The target, Rubrerythrin diiron-binding domain-containing protein from bacteria, offers a binder a mixed surface. Two of its helices present greasy side chains, among them F24, M27, F100, V107 and L111, interspersed with polar ones such as Q20, H23 and N114. A nearby loop adds F166, P168 and F169. A binder must bury the first kind of surface without stranding the second.

Target sequence: MGDQPELLAALRQAIAAEVQGQHFYLMAARSTEDPKGREVFERLAAEEALHQQFLRRQHQAMQTTGRADPALRLTPPEPPSGPHPIFSPSLRDRIGQAHFEMTALSVGIQLEQNAEGFYREQARRAGDDELGAFFLRLAEWEAGHYRALLAQQDALQKDYWSAGGFAPF

The binder is a 70-residue miniprotein. Its second and third helices, and the loop joining them, face the target.

Starting binder sequence: MTREEAIAEARDLLREMRRAGASSSSINFVEFLLDYLEHAESPDESDSIYRLVFQILRHIRPLIRRRRRR

A model of the two together, with the target as the first chain:
């Protein structure tokens, strides 16, 4: 159910996904004109880089000892919060032209939903209390990202549509 | 929708946008999507993400063509 070759492959797959997520958030940070959004996307990218570090260390531990490293106990930080977790409230002043920002929310939401689902499935498959708990903590971390992005989208999408913006879905 | 199909759509759209003199911000937006597609390698996330990006690109294309008439 969670033998070593399958678990090593899952860890490598996770690392690849986190590299892609980091790349996305770095590009989003550099592309948005909203200064709060730049800072928040940079933070999300940095958190994806931390996920990569934890995953690489867990991969090494599994490869060399056959066991999860119990010292790799991650605690998800508080996600971005408040009524506008990602972008400045002033984005509303140009919401009809904020196509990049609204698209970045949509893509980020899907990316985080996929990542959370992947980690919950791997936790279920691991069968090891330590590795399973490790994957669940990553799932909770990604769920925090998901909620922040979704809250921002919910705060803006009615205004965006009313201003004549396009809906990416 | 495959990653390769979404990349081809983005490249074709960029070519049309540049020929039509689209704004820098519009071009940067599609370039952002293309760069993401070219570096995305996650197997389990690829179909849903690529499908989303492809739909976004398909939504934009008619708007670009209407703007060419200005």
């Amino acid at each position: 159910m969670g033998d070593q070759p399958e678990l090593l492959a899952a860890l490598r797959q996770a690392i690849a996904a986190e590299v892609q997520g980091q790349h996305f958030y770095l590009m989003a940070a550099r592309s948005t004109e909203d200064p709060k959004g730049r800072e928040v996307f940079e933070r999300l990218a940095a958190e994806e880089a931390l996920h990569q570090q934890f995953l690489r260390r867990q991969h090494q531990a599994m490869q060399t000892t056959g066991r999860a490293d119990p010292a790799l106990r991650l605690t998800p930080p508080e996600p971005p919060s408040g009524p506008h977790p990602i972008f400045s409230p002033s984005l509303r002043d140009r919401i009809g032209q904020a196509h990049f920002e609204m698209t970045a929310l949509s893509v980020g939401i899907q990316l985080e939903q996929n990542a959370e689902g992947f980690y919950r499935e791997q936790a279920r498959r691991a069968g090891d209390d330590e590795l399973g708990a490790f994957f669940l903590r990553l799932a909770e971390w990604e769920a925090g990202h998901y909620r922040a992005l979704l809250a921002q989208q919910d705060a803006l999408q009615k205004d965006y549509w009313s201003a004549g913006g396009f809906a990416p879905f | 929708m495959t990653r390769e199909e979404a990349i081809a759509e983005a490249r074709d759209l960029l070519r049309e946008m540049r020929r039509a003199g689209a704004s820098s911000s519009s071009i940067n937006f599609v370039e952002f999507l293309l760069d993401y597609l070219e570096h995305a390698e996650s197997p389990d996330e690829s179909d849903s993400i690529y499908r989303l990006v492809f739909q976004i690109l398909r939504h934009i294309r008619p708007l670009i063509r209407r703007r060419r008439r200005r």

In this starting design, binder F29, F32, L52 and I56 lie against nonpolar target residues, while D35, D44 and S48 make hydrogen bonds. Each mutant below is compared with the parent, the best design so far. All structures and binding effects here are computed estimates, and only experiment could confirm them.

## E45->Y and L52->D

The first mutant changes loop residue E45 to tyrosine and helix 3 residue L52 to aspartate. It is predicted to bind much more weakly, so the parent stands. In the parent, L52 lies against target V107 and F169, while E45 only grazes A17, L111 and N114. The mutant yields no reliable pose, so its new contacts cannot be read. A likely factor is the charge that aspartate brings to a greasy patch, but the pair does not isolate it.

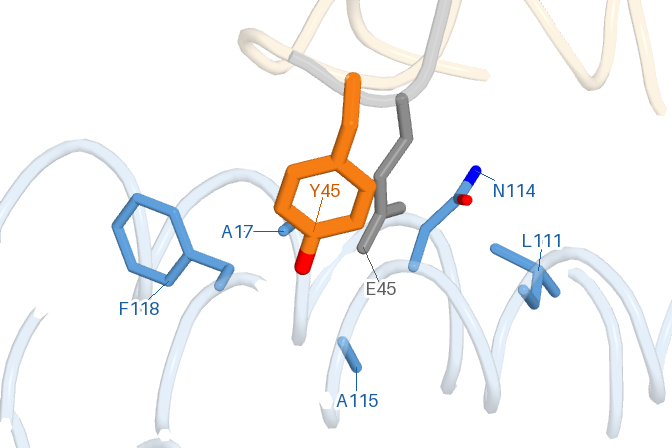
E45->Y near target A17, L111, N114, A115 and F118, with the old side chain gray, the new one orange and the target blue. Throughout, dashed lines are the polar contacts of just the one model drawn; the description keeps to bonds found in a majority of the models.

## D35->R and H39->G

Both substitutions fall on helix 2. The double mutant scores below the parent and is dropped. D35 had hydrogen-bonded to target H23 and touched M27; H39 had packed against H23 while its backbone hydrogen-bonded to Q20. Again no trustworthy pose emerges. Arginine reverses the charge at 35 and glycine removes the side chain at 39, so both original side-chain interactions are probably lost, though their separate costs are unknown.

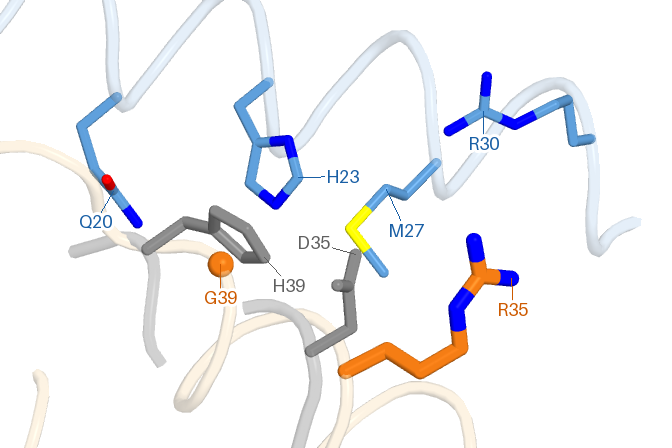
D35->R and H39->G beside target Q20, H23, M27 and R30.

## S26->L, F29->V and L63->H

This triple mutant alters two helix 2 positions and one near the C-terminus. It outperforms the parent in silico by a wide margin and becomes the new parent. S26 had no lasting contact; L26 now rests on target H99. V29 touches M27 and F100, where F29 had met F100, T103 and F166. H63 merely approaches H99.

The binder also shifts: S25 reaches S31 and F100, and N28 reaches M27, while F32 leaves A28 and F100 and D35 leaves M27. Leucine's added nonpolar surface may help, but three changes and a moved pose prevent assigning credit.

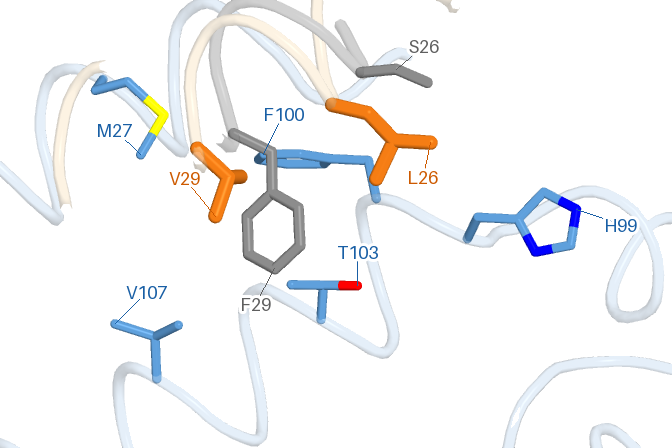
S26->L and F29->V near target M27, H99, F100, T103 and V107, with the old binder laid onto the new pose.

## N28->T, L52->I and I60->E

Here one helix 2 residue and two helix 3 residues change together. The result is a large predicted loss, and the parent is retained. T28 still touches target M27 but gives up N28's hydrogen bond to S31. I52 meets V107 and Q110, whereas L52 had met S106, Q110 and F169. I60 had packed on F166; E60 has no stable partner.

Elsewhere, the H59 hydrogen bond to the backbone of A167 disappears, as do the S25–S31 and I49–Q110 contacts. Placing a charge where isoleucine met an aromatic ring is a plausible contributor, not a proven sole cause.

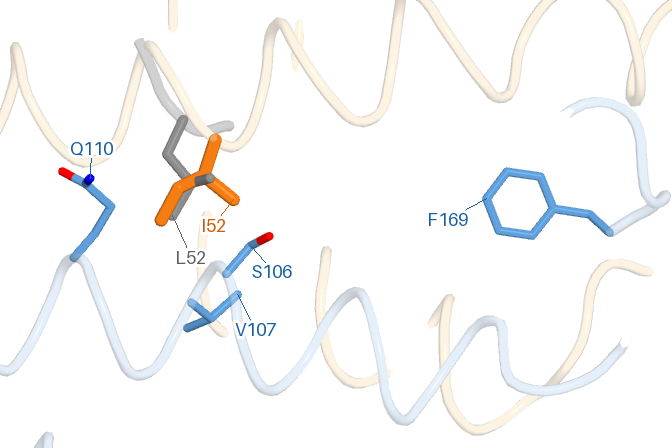
L52->I near target S106, V107, Q110 and F169.

## L33->F and I49->T

One substitution enlarges a helix 2 side chain; the other makes a helix 3 side chain smaller and more polar. The mutant is inferior by the score and is not kept. F33 retains L33's contact with target V107 and adds F24. T49, however, gives up I49's packing on Q110 and L111, coming only marginally near Q20 and N114.

F32 gains Q20 and H63 gains a hydrogen bond to H99, but V29 loses M27, S48 loses its hydrogen bond to Q110, and H59 loses F166. The smaller nonpolar surface at 49 may weigh against the gains.

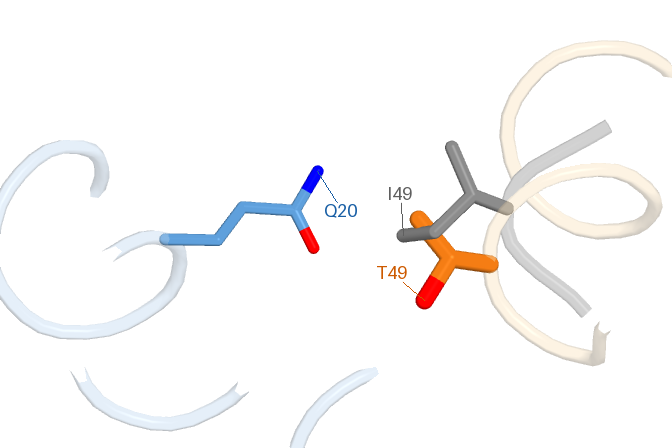
I49->T near target Q20, with the old binder laid onto the new pose.

## D44->N and H59->S

The next pair replaces a loop aspartate with asparagine and a helix 3 histidine with serine. A large predicted gain follows, and this mutant becomes the parent. D44 had no stable contact in the previous parent; N44 packs on target Q13. S59 reproduces both interactions of H59: packing on F166 and a hydrogen bond to the backbone of A167.

The pose shifts as well. L26 adds F166, V29 adds H99 and F32 regains F100, at the expense of S25's contacts with S31 and F100 and N28's with M27. Losing the charge at 44 may suit its neutral neighbor Q13, but the two substitutions remain unseparated.

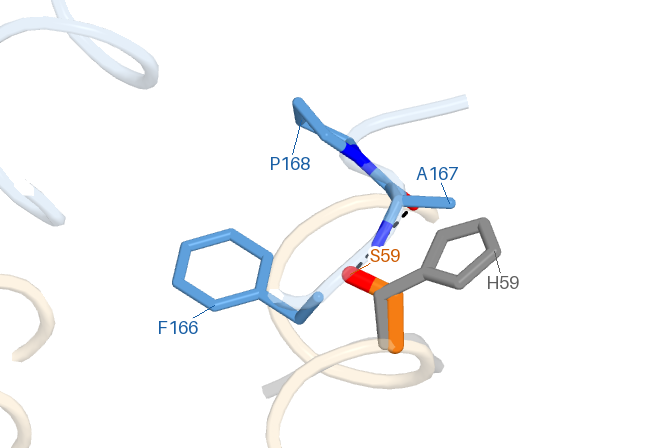
H59->S near target F166, A167 and P168.

## F32->V and L33->F

These neighboring helix 2 substitutions shrink one side chain and enlarge the next. Predicted binding weakens, so the parent is unchanged. F32 had covered target F24, M27, A28 and F100; V32 touches M27, S31 and F100. F33 expands L33's single contact, T103, to include F24, M27, F100 and V107.

The pose moves: Y36 gains H23 and I56 gains V107, but D35 loses M27, H39 loses H23 and S48 loses its hydrogen bond to N114. Valine may simply be too small to replace phenylalanine's coverage, even with a larger neighbor.

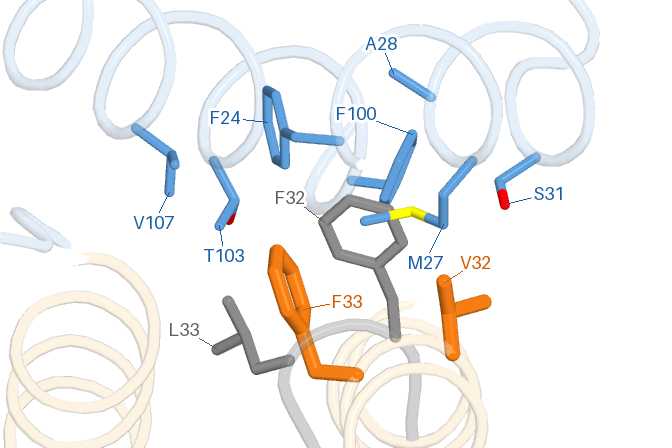
F32->V and L33->F near target F24, M27, A28, S31, F100, T103 and V107.

## P43->T and I56->F

This mutant pairs a loop substitution with a larger side chain on helix 3. It scores far below the parent and goes no further. P43 had lain at the edge of target A16, and T43 lies at the edge of Q20. F56 keeps I56's contacts with T103 and P168 and adds F166; S46 gains a hydrogen bond to Q20. The contacts alone therefore do not explain the loss. Phenylalanine's bulk may be hard to accommodate, but this remains tentative.

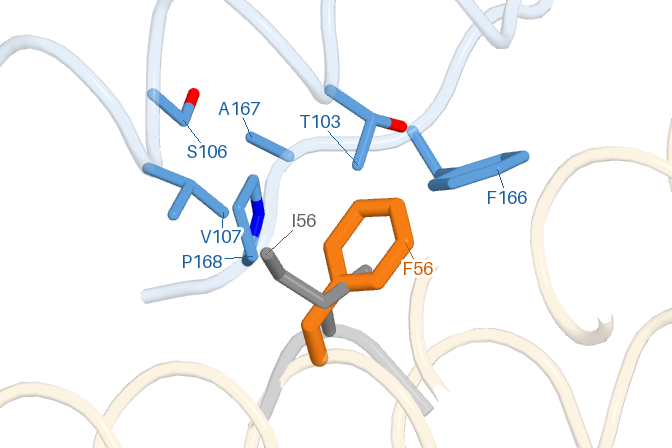
I56->F near target T103, S106, V107, F166, A167 and P168.

## A40->W and E41->I

Two adjacent loop residues become larger and more hydrophobic. The score is essentially unchanged, so the parent is kept. W40 packs on target Q20, which A40 had only brushed; I41, like E41, stays at Q20's margin. H63 gains a hydrogen bond to the backbone of G164, while H39 loses H23. Covering the polar Q20 with a large ring may bring little net benefit.

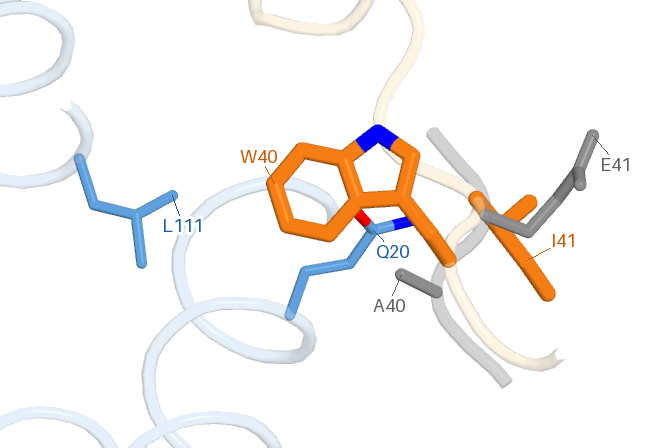
A40->W and E41->I near target Q20 and L111.

## A40->Y, N44->H and I60->D

Two loop substitutions accompany an acidic residue on helix 3. The triple mutant is predicted to bind much more weakly, and it is set aside. Y40 packs on target A17 and Q20, but H44 loses N44's contact with Q13, and D60 loses I60's contact with F166.

The shifted pose gives S25 a contact with F100, V29 one with M27 and F32 one with Q20. In return, L26 leaves F166, V29 leaves H99 and F32 leaves F100. A charged side chain in place of a greasy one at 60 is a reasonable suspect, though three substitutions share the result.

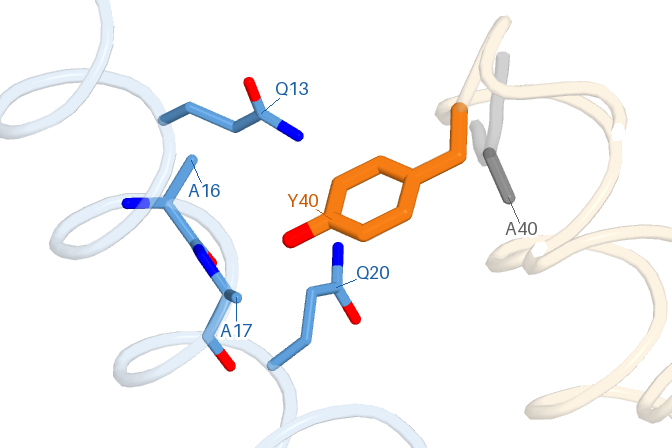
A40->Y near target Q13, A16, A17 and Q20, with the old binder laid onto the new pose.

## S48->Y, Q55->E and S59->I

All three changes lie on helix 3. Together they underperform the parent in silico and are rejected. Y48 packs on target Q110, L111 and N114 but lacks S48's hydrogen bond to N114. E55 packs on S106, where Q55 had only skimmed F169. I59 exchanges F166 and the backbone hydrogen bond to A167 for M102, T103, Y160 and W161.

The binder adopts a different pose, so this is not a local comparison. Larger side chains at 48 and 59 may be incompatible with the original arrangement.

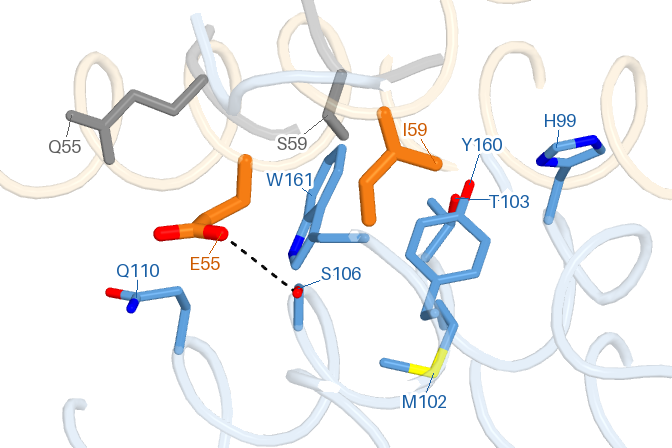
Q55->E and S59->I near target H99, M102, T103, S106, Q110, Y160 and W161, with the old binder laid onto the new pose.

## L26->F and E41->S

The next mutant places an aromatic residue on helix 2 and a small polar one in the loop. No clear change is predicted, and the parent remains. F26 touches the same target residues as L26, H99 and F166. S41 loses only E41's marginal approach to Q20. New hydrogen bonds join D35 to H23 and S46 to N114, without a clear benefit to the score. Both leucine and phenylalanine can offer nonpolar surface at 26, which may explain the similar result.

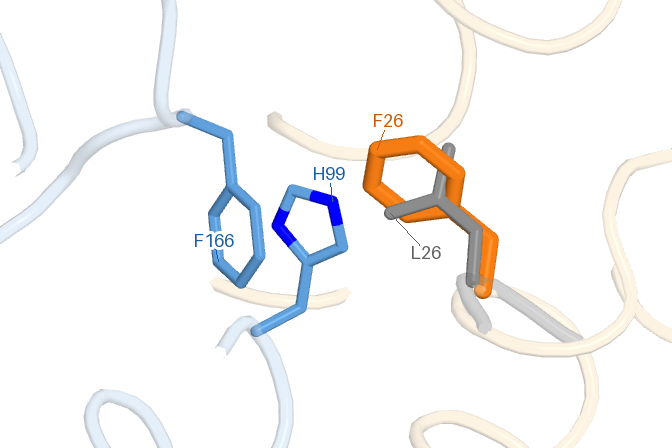
L26->F near target H99 and F166.

## L33->F and L52->F

Phenylalanine replaces leucine on both helix 2 and helix 3. The consequence is a large predicted loss, leaving the parent in place. F33 keeps target T103 and adds V107; F52 keeps V107 and Q110 and adds S106. Nothing in these contacts accounts for the drop. Two larger side chains may crowd the interface, but the contacts cannot confirm that.

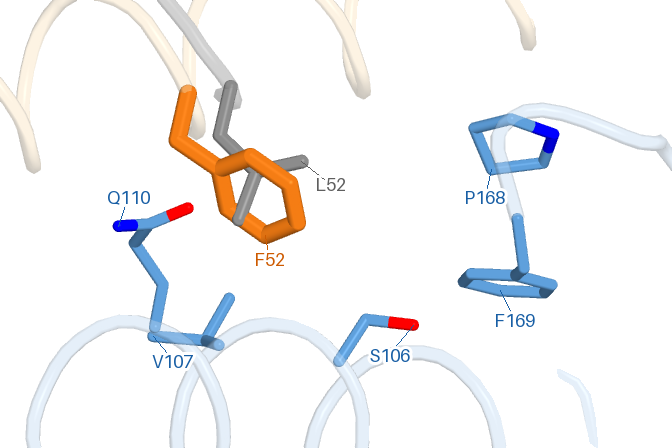
L52->F near target S106, V107, Q110, P168 and F169.

## A20->L and R67->L

These substitutions lie away from the target, on helix 1 and near the C-terminus. Even so, the mutant ranks below the parent and is discarded. Neither position touches the target before or after. The pose nevertheless shifts: S25 gains S31 and F100 and N28 gains M27, while V29 loses H99, F32 loses F100 and L33 loses T103. The changes may act through the binder's own structure, but the contacts do not show how.

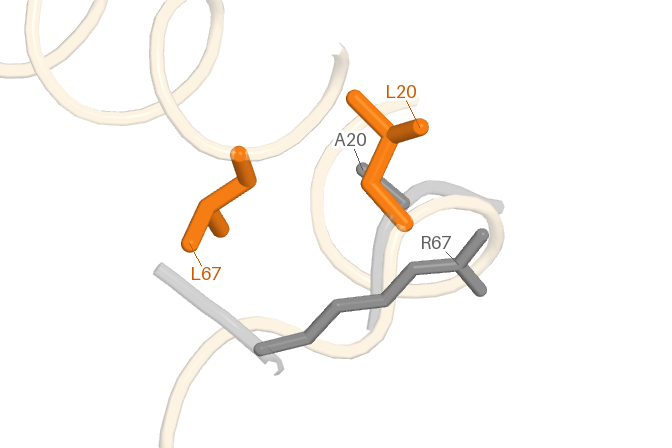
A20->L and R67->L, with the old binder laid onto the new pose and no target residue close enough to be drawn.

## L26->V, V29->H and F32->W

Three helix 2 positions change at once. The mutant is far inferior by the score, so the parent survives. V26 retains target F166 but loses H99. H29 keeps H99 and T103, gains F166, loses F100, and forms hydrogen bonds to T103 and the backbone of H99. W32 exchanges A28 for S31 and T103, including a hydrogen bond to S31.

I56 loses T103. The extra polar interactions evidently do not rescue the prediction; altered size and polarity across a greasy surface may be responsible, without identifying one culprit.

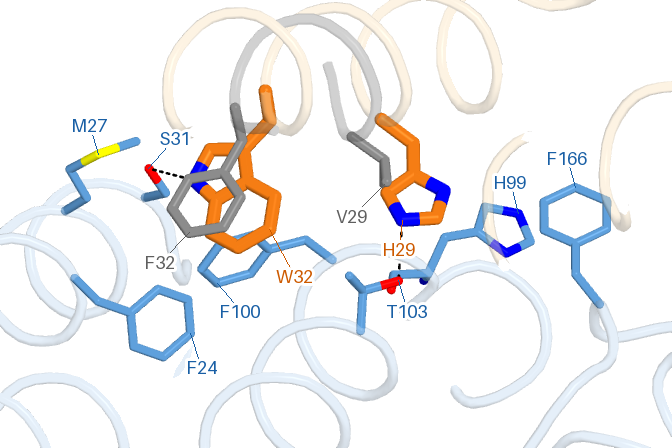
V29->H and F32->W near target F24, M27, S31, H99, F100, T103 and F166.

## E41->K and E45->F

Two loop glutamates become lysine and phenylalanine. This mutant is predicted to bind more tightly and becomes the new parent. K41 has no stable target contact, whereas E41 had only skimmed Q20. F45 changes a marginal approach to Q20 and L111 into packing on target Q13, A14, A17, N114, A115 and F118.

Nearby, S42 gains hydrogen bonds to Q20 through both its backbone and side chain, and N44 gains one to the backbone of A17. Phenylalanine's nonpolar surface plausibly suits this patch, although E41->K came with it.

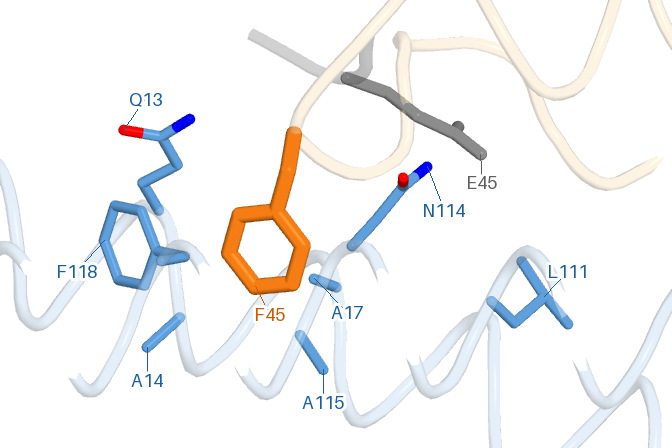
E45->F near target Q13, A14, A17, L111, N114, A115 and F118.

## F32->W and N44->F

This pair enlarges an aromatic residue on helix 2 and replaces a polar loop residue with an aromatic one. It is predicted to bind more weakly than the parent and is not adopted. W32 keeps F32's contacts with target F24, M27, A28 and F100 and adds A104. F44 packs on A17, N114, A115 and F118, but loses N44's packing on L111 and its hydrogen bonds to N114 and the backbone of A17.

S48 gains Q110 and L52 gains V107; S42 loses both hydrogen bonds to Q20, and F45 loses Q13. The added greasy contact may not repay the lost polar interactions.

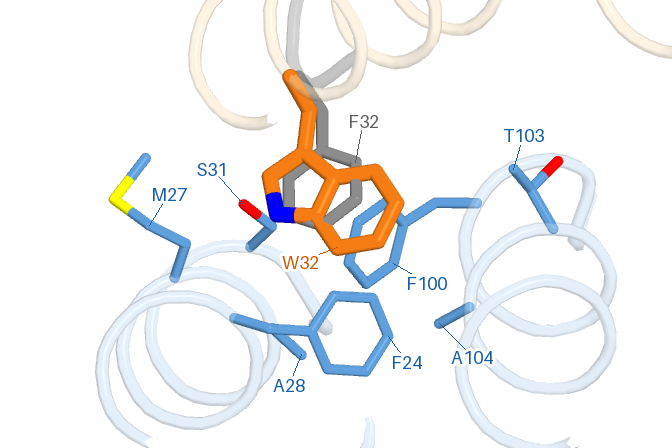
F32->W near target F24, M27, A28, S31, F100, T103 and A104.

## A40->L and R67->K

This pair enlarges a loop side chain and exchanges one basic residue for another. Its score is about level with the parent's, so it is not carried forward. L40 packs on target Q20, while position 67 remains free of target contact. Y36 and L52 gain V107, and S48 gains Q110. Against this, S42 loses its side-chain hydrogen bond to Q20, and N44 loses L111 and the backbone of A17. These gains and losses may offset one another.

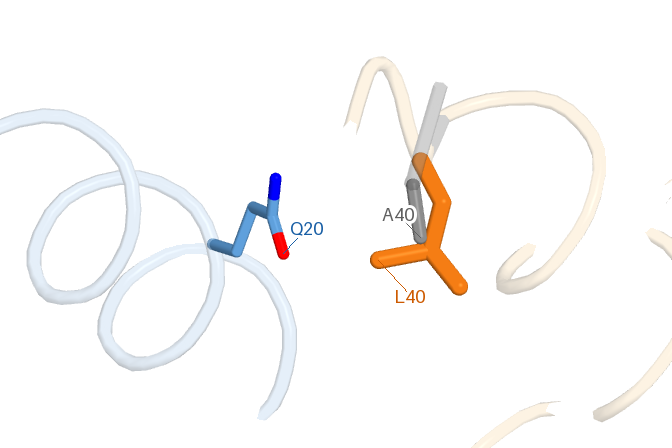
A40->L near target Q20.

## The resulting design

The best design is the parent established by E41->K and E45->F. It also carries S26->L, F29->V, L63->H, D44->N and H59->S, and scores far above the starting design.

Final binder sequence: MTREEAIAEARDLLREMRRAGASSSLINVVEFLLDYLEHAKSPNFSDSIYRLVFQILRSIRPHIRRRRRR

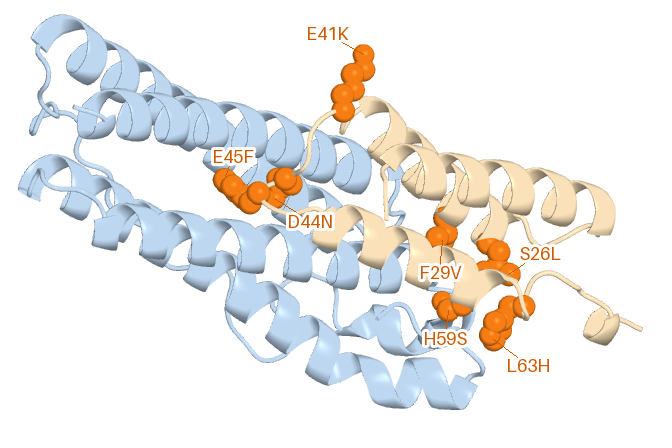
The whole final complex, with the target pale blue, the binder pale orange and the side chains that differ from the start shown as orange spheres.

## What this target wants from a binder

The predictions favor a nonpolar core on the binder's helices 2 and 3. At 26, leucine and phenylalanine score similarly. Valine at 29 belongs to the best design, facing target H99, F100 and T103. Phenylalanine is the best-supported choice at 32: valine and tryptophan appear only in losing combinations. Leucine at 33 is likewise favored over phenylalanine, which loses in three different pairings.

On helix 3, the predictions favor keeping L52, I56 and I60 and, more tentatively, I49. Acids at 52 or 60 accompany large losses, as does phenylalanine at 52 or 56, but always alongside other substitutions. More contacts do not guarantee a better score.

The connecting loop needs both kinds of chemistry. F45 offers nonpolar surface to A14, A17, A115 and F118, while S42 and N44 supply hydrogen bonds around it. S48 and S59 add polar links to N114 and the backbone of A167. D35 and H39 are also worth keeping near M27 and H23, since their joint replacement scores worse.

Position 40 tolerates tryptophan or leucine without clear gain, and 41 appears similarly permissive. Avoid charges against the greasy surface, bulk added merely to gain contacts, and the assumption that residues far from the target are free to change.